Target, a DUF6455 domain-containing protein from Yoonia sediminilitoris: MKPMGEPRKHYWQVLKMANATGTPLQAAFEDGDLGSADFADLITKCQRCPQPEKCSVILDRVRKLPDTPDFCPNRETYARLRRQA

Starting antibody Fv: VH: EVQLQESGPSLVKPSQTLSLTCSVTGDSITAADWSWIRKFPGNKLEYMGYIDYSGDADYHPSLKSRISITRDTSKNQYYLQLNSVTTEDTATYYCASFNGKVWGAGTTVTVSS VL: DIVLTQSPATLSVTPGDSVSLSCRASQSVDFNLHWYQQKSHESPRLLIKYASFLESGIPSRFSGSGSGTDFTLSINSVETEDFGMYFCQQDRSDPWTFGGGTKLEIK

Folding the sequences together gives this model.
């Protein structure tokens, strides 16, 4: 999935959360551990986040988190990708 | 509403230590990461470093040997210490939230004998 | 260090003109490029995060585009309050760096 000139909000939330948690999305994509359909699923799940405002506040305030917040629907995927790296 | 205010000396002699304070109101300094940024004469901005919400600091590599960023959570303040200053450290110093949304007014520090 | 080169250094315009300011990175910063405005005697003000996300409270005449190494800040119909300095900043790689700035001034 590609942004159409401007990145979609949830695309950036996925990237920001991965960066904050040390989740290696780019490496996973290059290594084949994360396909295009998997990346689209990350975005779709993020769109259904139960706490999107809380997520935005956290990601706006800090550079790094010790782990993915419990409310994040992508928590298990981020944890898996960190283990496979 | 979060507000930041720098304080400290406006004149420091070469080889001395520059010490600045950022006072934060409207939020706890343990709820975010906080930065020090400076602007040199000629409008060049430099990101000096930050202190994270847990109290750990990270620094610009060129400054790492002489910079320290610390905090006092009971005063809701964080601090910049820059050792062994030269005239090249003359700048306006800003404290800012990590996300760049809130900045102090800035304090101009001149390093001169 | 990633060098951000802003051009032009100075841009003289009349209110109502539409303008584009360029920021070019010496190596890819992906989308980790942010834009700040600084007026005389004021602190920097964040305009745009991650190349294209307009910060809350910033007028819609501001927009950003680009990725990788080439980025543009656009102002559609410049207003008198828009004159001042504009800086790009990257946070993709340590150390985080700012561009040298573009001065937007009245013609």
């Amino acid at each position: 999935m590609k942004p159409m000139g401007e990145p979609r909000k949830h695309y950036w939330q996925v990237l920001k959360m991965a960066n904050a948690t040390g989740t290696p999305l780019q490496a996973a994509f290059e290594d084949g551990d994360l396909g295009s359909a998997d990346f689209a699923d990350l975005i779709t799940k993020c769109q259904r986040c139960p706490q999107p405002e809380k997520c935005s506040v956290i990601l706006d305030r800090v550079r790094k988190l010790p782990d993915t917040p419990d409310f994040c629907p992508n928590r298990e995927t981020y944890a898996r990708l960190r283990r496979q790296a | 509403e979060v507000q930041l205010q720098e304080s400290g000396p406006s004149l420091v002699k070469p080889s001395q230590t520059l010490s600045l304070t950022c006072s934060v109101t409207g939020d706890s300094i343990t709820a975010a990461d906080w930065s020090w940024i400076r602007k040199f004469p000629g409008n060049k901005l430099e990101y000096m470093g930050y202190i994270d919400y847990s109290g750990d600091a990270d620094y610009h590599p060129s400054l790492k040997s002489r910079i320290s960023i610390t905090r006092d959570t009971s005063k809701n303040q964080y601090y910049l210490q820059l050792n062994s200053v030269t005239t090249e450290d003359t700048a306006t110093y800003y404290c800012a939230s990590f996300n760049g949304k809130v900045w102090g007014a800035g304090t101009t520090v001149t390093v001169s004998s | 260090d990633i060098v951000l080169t802003q051009s032009p250094a100075t841009l003289s315009v009349t209110p109502g003109d539409s303008v584009s300011l360029s920021c070019r990175a010496s190596q890819s910063v992906d989308f980790n490029l942010h834009w700040y405005q600084q007026k005389s005697h004021e602190s920097p003000r964040l305009l745009i995060k991650y190349a294209s996300f307009l910060e809350s409270g910033i007028p819609s005449r501001f927009s950003g585009s680009g990725s990788g190494t080439d980025f543009t800040l656009s102002i559609n119909s410049v207003e008198t309050e828009d004159f001042g300095m504009y800086f790009c900043q990257q946070d993709r790689s340590d150390p985080w760096t700012f561009g040298g700035g573009t001065k937007l001034e009245i013609k």

The site on the target includes the helical residues Tyr11, Trp12, Leu15, Lys16, Asn19, Leu25, Gln26, Ala27, Phe39, Leu59, Asp60 and Arg61, with loop residues Gly22 to Pro24 and Val62 to Lys64. Numbering runs sequentially along each chain and follows no antibody scheme. Every structure and every effect on binding described here is computed, not measured. Each round makes its substitutions in the reference, the best design so far. The first reference is the starting Fv, which the modelling cannot place reliably on the target.

Once light-chain F31W and D94T are in the sequence, predicted affinity is about unchanged. The pair enlarges an aromatic ring in CDR-L1 and removes a negative charge from CDR-L3. Neither design settles into a dependable pose, so there are no contacts to compare, and the starting Fv remains the reference.

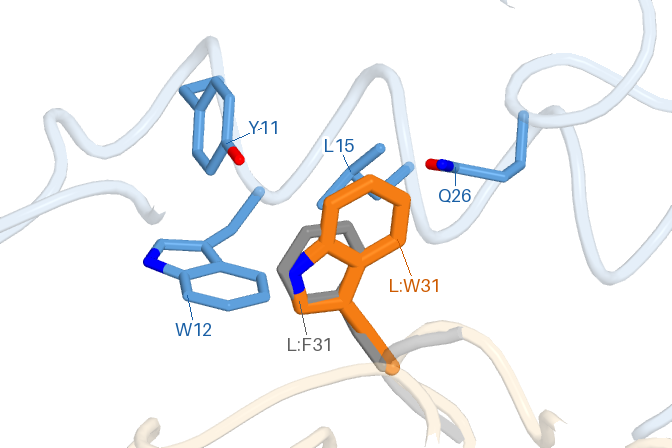
Light-chain F31W near target Tyr11, Trp12, Leu15 and Gln26, with the old binder overlaid on the new pose, the old side chain gray, the new one orange and target residues blue. Here and below, any dashes link polar atoms that lie close in one sampled model; the text goes by what most predictions agree on, which may be fewer bonds.

Summary for heavy-chain Y50W with light-chain D91S: a large predicted improvement. The Fv now has a defined pose. Heavy-chain Trp50, in CDR-H2, lies against target Arg63, and light-chain Ser91, in CDR-L3, makes a backbone hydrogen bond to target Asn19. A broad indole is a good partner for arginine, and removing a carboxylate may make position 91 easier to bury, but this round cannot divide the credit. Both substitutions enter the reference.

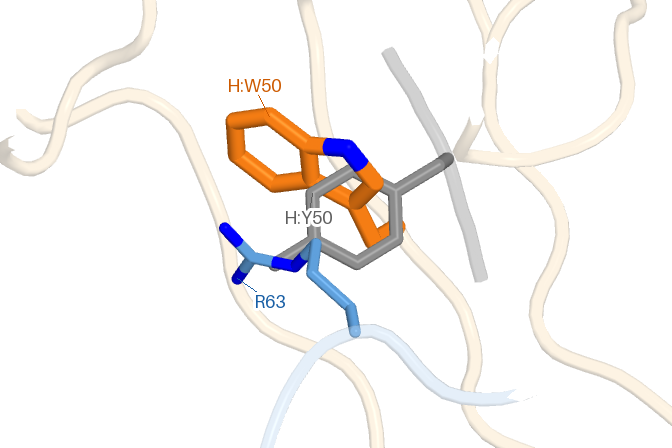
Heavy-chain Y50W beside target Arg63.

The next round looks at light-chain N32D. Predicted call: it enhances binding. In CDR-L1, Asn32 only grazes target Asn19, whereas Asp32 packs against it and forms a hydrogen bond, as a carboxylate readily does with an amide NH. Nearby, light-chain Asp30 gains packing on target Pro24 and Leu25 and a hydrogen bond to the Leu25 backbone, which suggests that the whole loop sits better. Asp32 is carried forward.

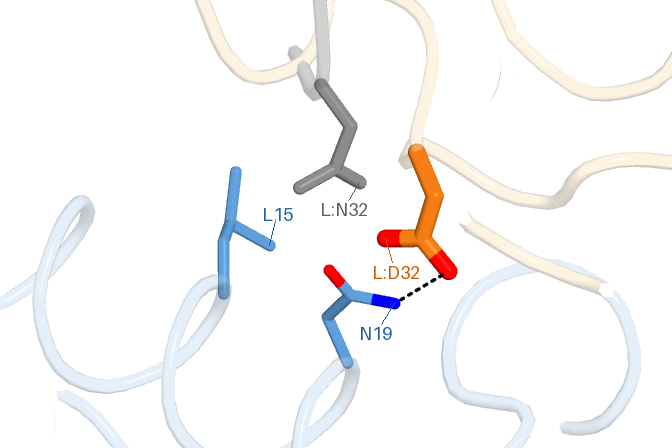
Light-chain N32D with target Leu15 and Asn19.

Heavy-chain F98N, when compared with the reference, produces much looser predicted binding. Phe98 in CDR-H3 spans target Asp60, Arg61, Val62 and Arg63, while the small, polar Asn98 hardly reaches Arg63. The pose moves, and heavy-chain Asp33 loses its packing on Arg63 and heavy-chain Asp58 its salt bridge there. New contacts, including a hydrogen bond from heavy-chain Asn99 to target Asp60, do not compensate. The ring appears to position its neighbours as well as cover the target.

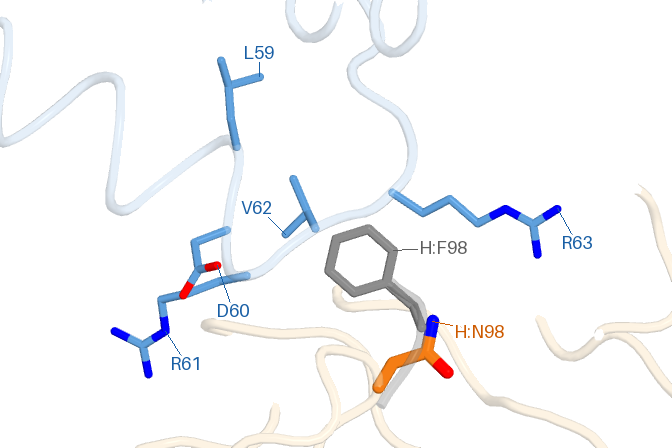
Heavy-chain F98N against target Leu59 to Arg63.

What heavy-chain D58A does to predicted binding is weaken it. Asp58 in CDR-H2 forms a salt bridge with target Arg63, and alanine, short and uncharged, leaves only a marginal contact. With no other contacts changing, the lost charge pair is the likely cause. Asp58 stays.

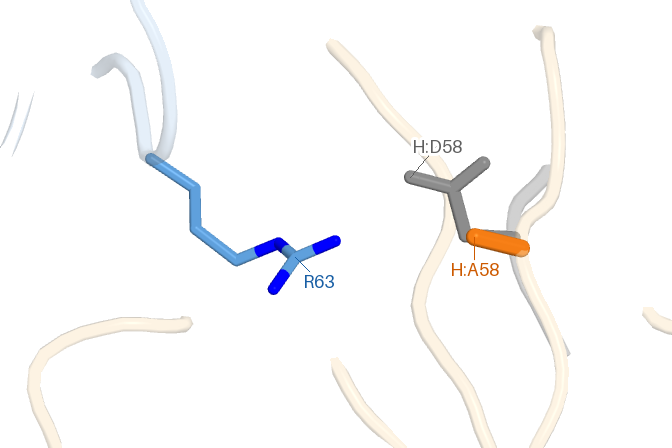
Heavy-chain D58A beside target Arg63.

With heavy-chain D33S and light-chain Y50W in the sequence, expected affinity is far lower. In the reference, heavy-chain Asp33 of CDR-H1 packs on target Val62 and Arg63, hydrogen-bonds to the Arg63 backbone, and makes a backbone-to-backbone bond with Arg61. Light-chain Tyr50 of CDR-L2 rests on target Leu15, Lys16 and Asn19. The variant has no reliable pose. Serine may be too short or tryptophan too bulky, and the pairing leaves that open.

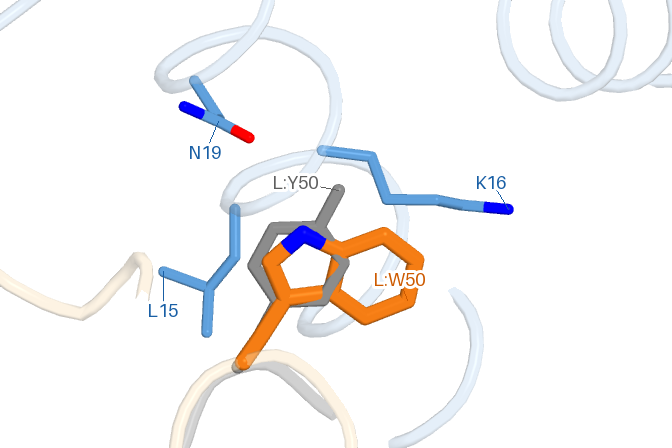
Light-chain Y50W, overlaid on the earlier pose, with target Leu15, Lys16 and Asn19.

Summary for heavy-chain A32E with heavy-chain W50D: a large predicted setback. Ala32 in CDR-H1 packs on target Arg61, and Trp50 on Arg63. Acids might seem natural partners for these arginines, yet the modelled complex loses its defined pose. Charge apparently cannot replace the fit of the original side chains, although either substitution could be responsible.

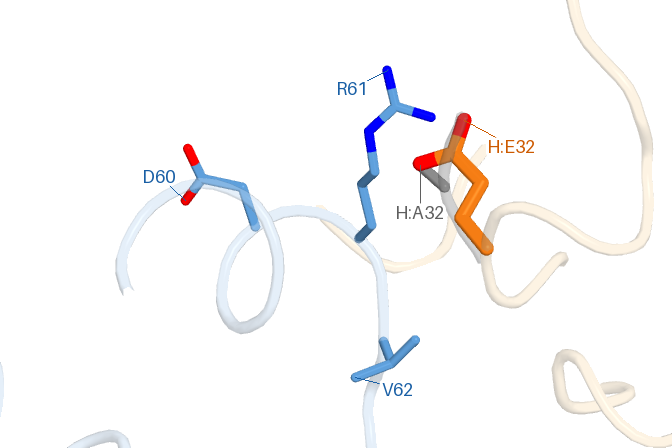
Heavy-chain A32E near target Asp60, Arg61 and Val62.

This round pairs heavy-chain A32T with light-chain D32R. Predicted call: binding is greatly reduced. Heavy-chain Thr32 keeps the packing on target Arg61 and adds a hydrogen bond to its backbone. Light-chain Arg32 still touches target Asn19, but its hydrogen bond goes to the Leu15 backbone instead. Despite some gains elsewhere, light-chain Asp30 loses the contacts with target Pro24 and Leu25 that arrived with N32D. That points toward the long, positive arginine unsettling CDR-L1, though neither substitution is tested alone.

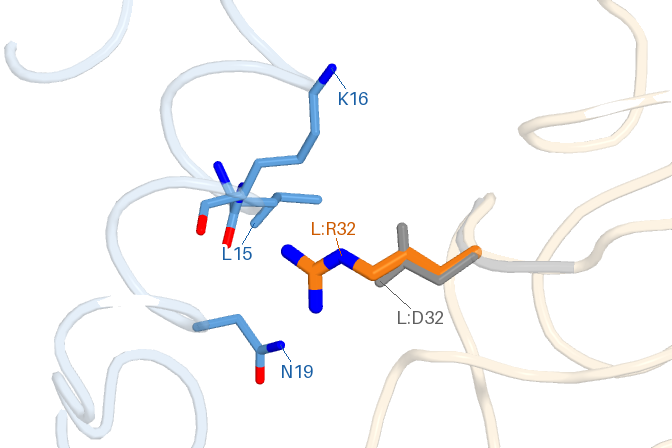
Light-chain D32R with target Leu15, Lys16 and Asn19, the old binder overlaid on the new pose.

Against the reference, light-chain S52Y produces much looser binding in the prediction. Ser52 in CDR-L2 makes a backbone hydrogen bond to target Arg8, which Tyr52 exchanges for packing on Trp12. Meanwhile light-chain Asp30 loses its packing on target Pro24 and Leu25, and light-chain Phe31 comes off Leu25. The added ring plausibly levers CDR-L1 away, costing more than the new aromatic contact provides.

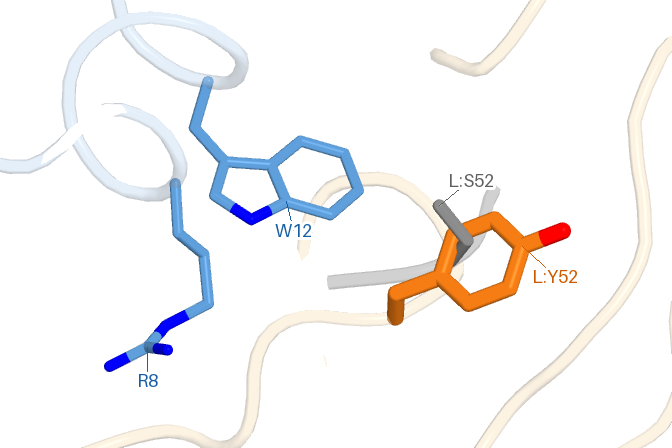
Light-chain S52Y with target Arg8 and Trp12.

What heavy-chain F98E and light-chain S52W do to modelled binding is weaken it sharply. No dependable pose remains. Glutamate puts a charge where the phenyl ring covered target Asp60 to Arg63, and tryptophan adds bulk where serine bonded to target Arg8. Both resemble earlier single substitutions that fared badly, so both may contribute.

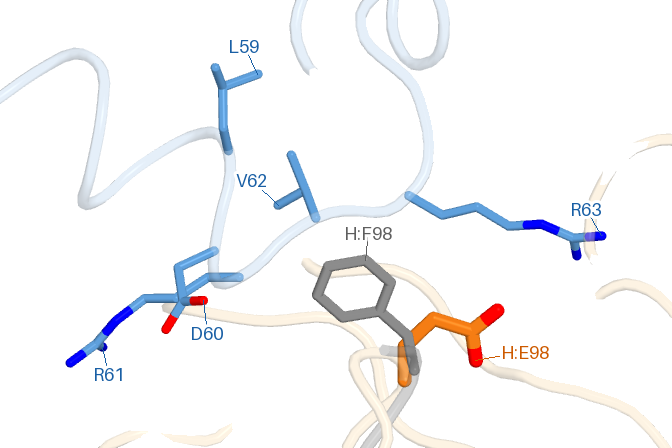
Heavy-chain F98E near target Leu59 to Arg63.

Once light-chain F31L is in place, predicted affinity is lower. Phe31 reaches target Leu15, Leu25, Gln26 and Phe39, while Leu31 retains only Leu15. Light-chain Ser28 also loses its hydrogen bond to target Gln26, and light-chain Asp30 its packing on Leu25. Hydrophobicity alone seems insufficient here, since leucine lacks the ring's reach across this mostly nonpolar patch.

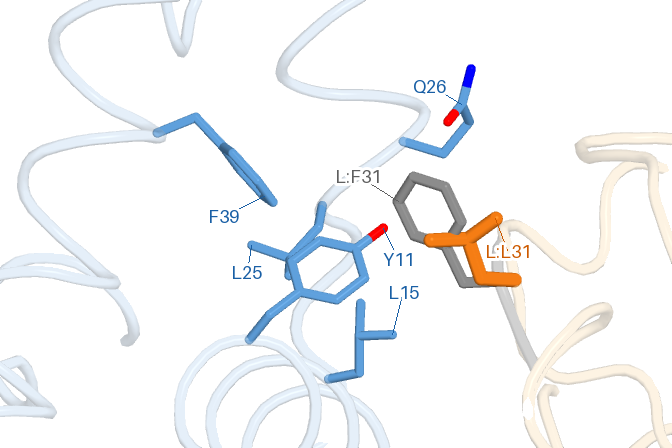
Light-chain F31L among target Tyr11, Leu15, Leu25, Gln26 and Phe39.

Summary for heavy-chain W50Y: a large setback in predicted binding. Tyrosine still packs on target Arg63, but the pose shifts. Heavy-chain Asp33 loses its packing on Arg63, Asp58 loses its salt bridge, and Phe98 comes off target Asp60. This reversion isolates one half of the earlier Y50W and D91S pair and shows that tryptophan matters in the current reference, probably because its larger face holds Arg63 where the other side chains can meet it.

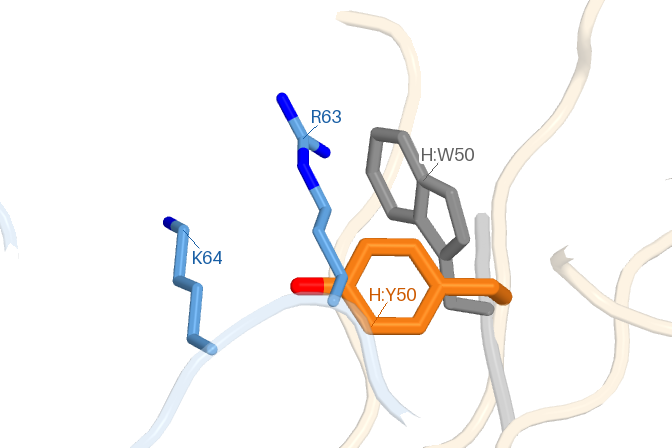
Heavy-chain W50Y with target Arg63 and Lys64.

Next come heavy-chain F98L and light-chain R92K. Predicted call: they strongly reduce binding. Of the four target residues under Phe98, Leu98 keeps only Arg63. In CDR-L3, Arg92 packs on target Pro24, whereas Lys92 finds no lasting contact. The pose moves, and heavy-chain Asp33 and Asp58 lose the same Arg63 contacts as with F98N. That resemblance implicates the missing ring, without clearing the lysine.

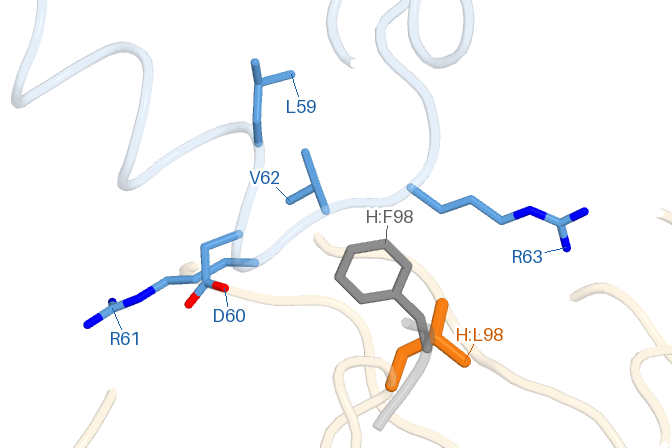
Heavy-chain F98L against target Leu59 to Arg63.

Heavy-chain D33I with light-chain R92S, compared with the reference, gives far looser computed binding. The variant cannot be placed with confidence. Isoleucine has no side-chain group to bond with the target Arg63 backbone, and serine probably falls short of target Pro24. With both chains altered, the loss cannot be assigned to one position.

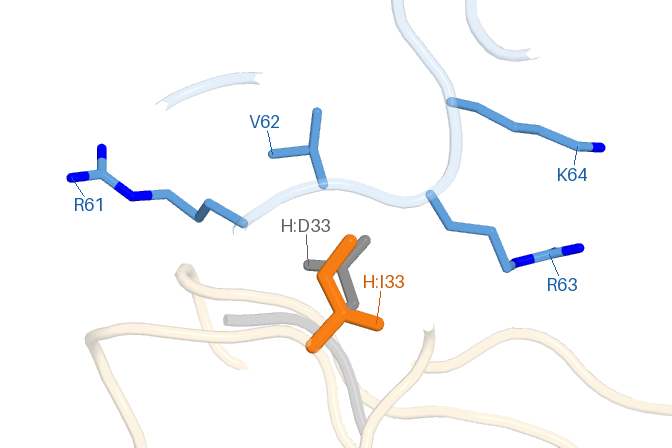
Heavy-chain D33I, overlaid on the earlier pose, with target Arg61 to Lys64.

What light-chain F53Y does to predicted binding is strengthen it. Phe53 in CDR-L2 packs on target Arg8, Tyr11, Trp12 and Leu15, while Tyr53 rests on Trp12 and Lys16. The hydroxyl may suit this more polar position, but the contacts do not really explain the gain: the ring touches fewer residues, and light-chain framework Lys49 now lies close to the like-charged target Lys16. Tyr53 joins the reference.

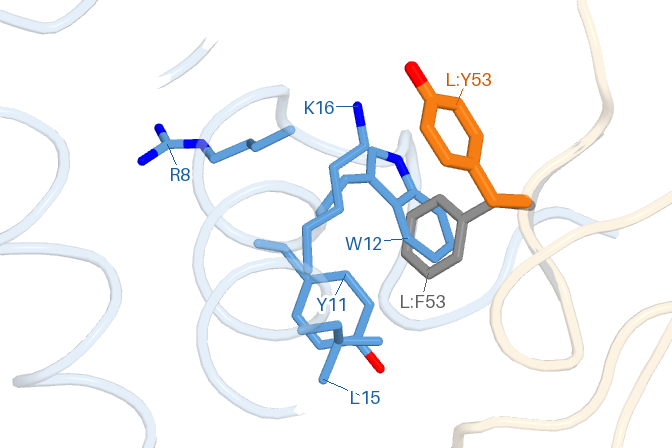
Light-chain F53Y with target Arg8, Tyr11, Trp12, Leu15 and Lys16.

Once light-chain S28E and F31V are in the sequence, expected affinity is far lower. Ser28 hydrogen-bonds to target Gln26, whereas Glu28 sits near target Glu30, where repulsion is likely. Val31, like leucine before it, holds on to Leu15 alone. Light-chain Asp30 also loses its packing on target Leu25, and light-chain Arg92 its contacts with target Gly22. Both the charge and the smaller side chain could be to blame.

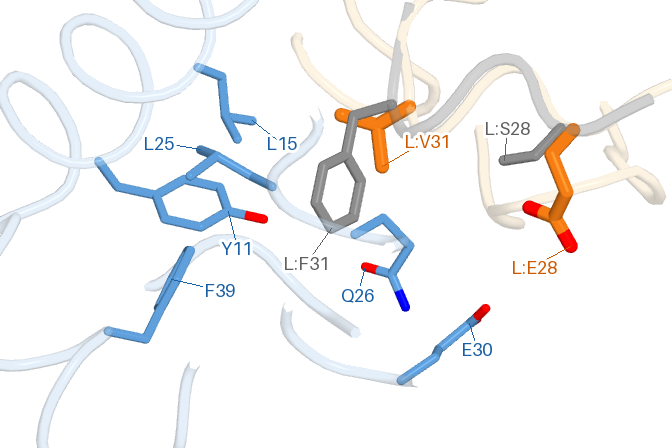
Light-chain S28E and F31V with target Tyr11, Leu15, Leu25, Gln26, Glu30 and Phe39.

Summary for heavy-chain D33L: a large predicted setback. This substitution alone is enough to erase the defined pose. Leucine is similar in shape to aspartate, but its side chain cannot hydrogen-bond to the target Arg63 backbone. Together with the serine and isoleucine variants, this suggests that the position needs a polar group with aspartate's reach, and perhaps its charge.

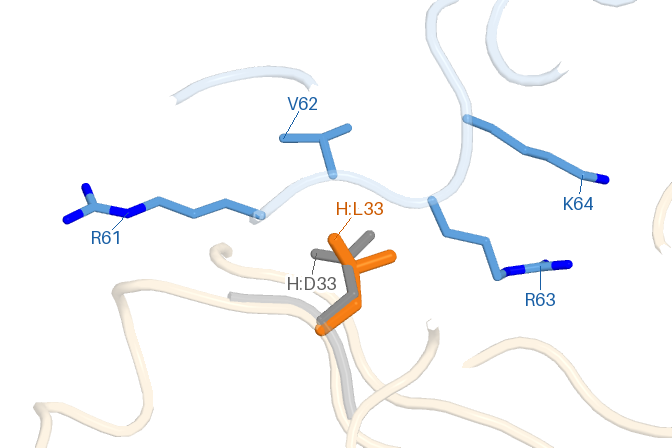
Heavy-chain D33L, overlaid on the earlier pose, with target Arg61 to Lys64.

The best design overall carries heavy-chain Y50W and light-chain N32D, D91S and F53Y. It has a confidently modelled interface and is predicted to bind far better than the starting Fv.

Final design: VH: EVQLQESGPSLVKPSQTLSLTCSVTGDSITAADWSWIRKFPGNKLEYMGWIDYSGDADYHPSLKSRISITRDTSKNQYYLQLNSVTTEDTATYYCASFNGKVWGAGTTVTVSS VL: DIVLTQSPATLSVTPGDSVSLSCRASQSVDFDLHWYQQKSHESPRLLIKYASYLESGIPSRFSGSGSGTDFTLSINSVETEDFGMYFCQQSRSDPWTFGGGTKLEIK

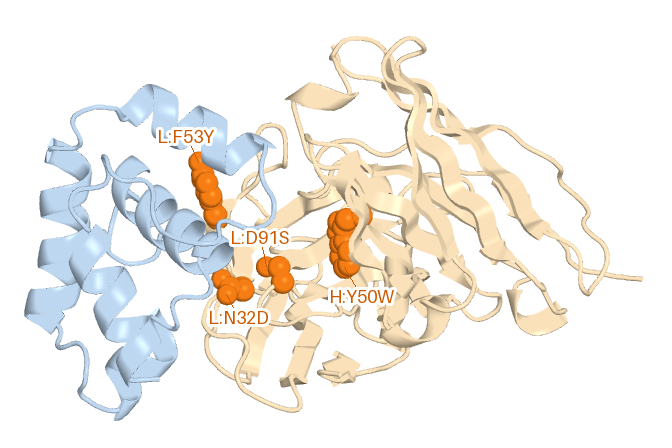
The whole final complex, with the target pale blue, the binder pale orange and the side chains that differ from the start as orange spheres.

The predictions favor a binder that holds two parts of this target at once. The first is Asp60 to Lys64, centred on Arg63. It wants tryptophan at heavy-chain 50, phenylalanine at heavy-chain 98, aspartate at heavy-chain 33 for the target backbone, and aspartate at heavy-chain 58 for the salt bridge. Light-chain Trp96 adds packing on Arg63, and light-chain Asp94 pairs with both Arg63 and Lys64.

The second part runs from target Trp12 to Ala27, with Phe39 alongside. Here the predictions favor phenylalanine at light-chain 31 for the nonpolar patch, tyrosine at 53 against Trp12 and Lys16, and a small residue at 52. Light-chain Asp32 and Ser91 meet target Asn19, although in the final model only Ser91 hydrogen-bonds to it. Light-chain Ser28 bonds to Gln26, Asp30 to the backbone of Leu25 to Ala27, and Arg92 to the backbone of Gly22.

The changes to avoid are smaller side chains at heavy-chain 50 and 98 or light-chain 31, loss of either heavy-chain aspartate, and bulk at light-chain 52. Arginine at light-chain 32 and an acid near target Glu30 are also suspect, though each is seen only in a pair. A new contact is unlikely to raise predicted affinity if it disturbs the group around Arg63 or lifts CDR-L1 off Leu25.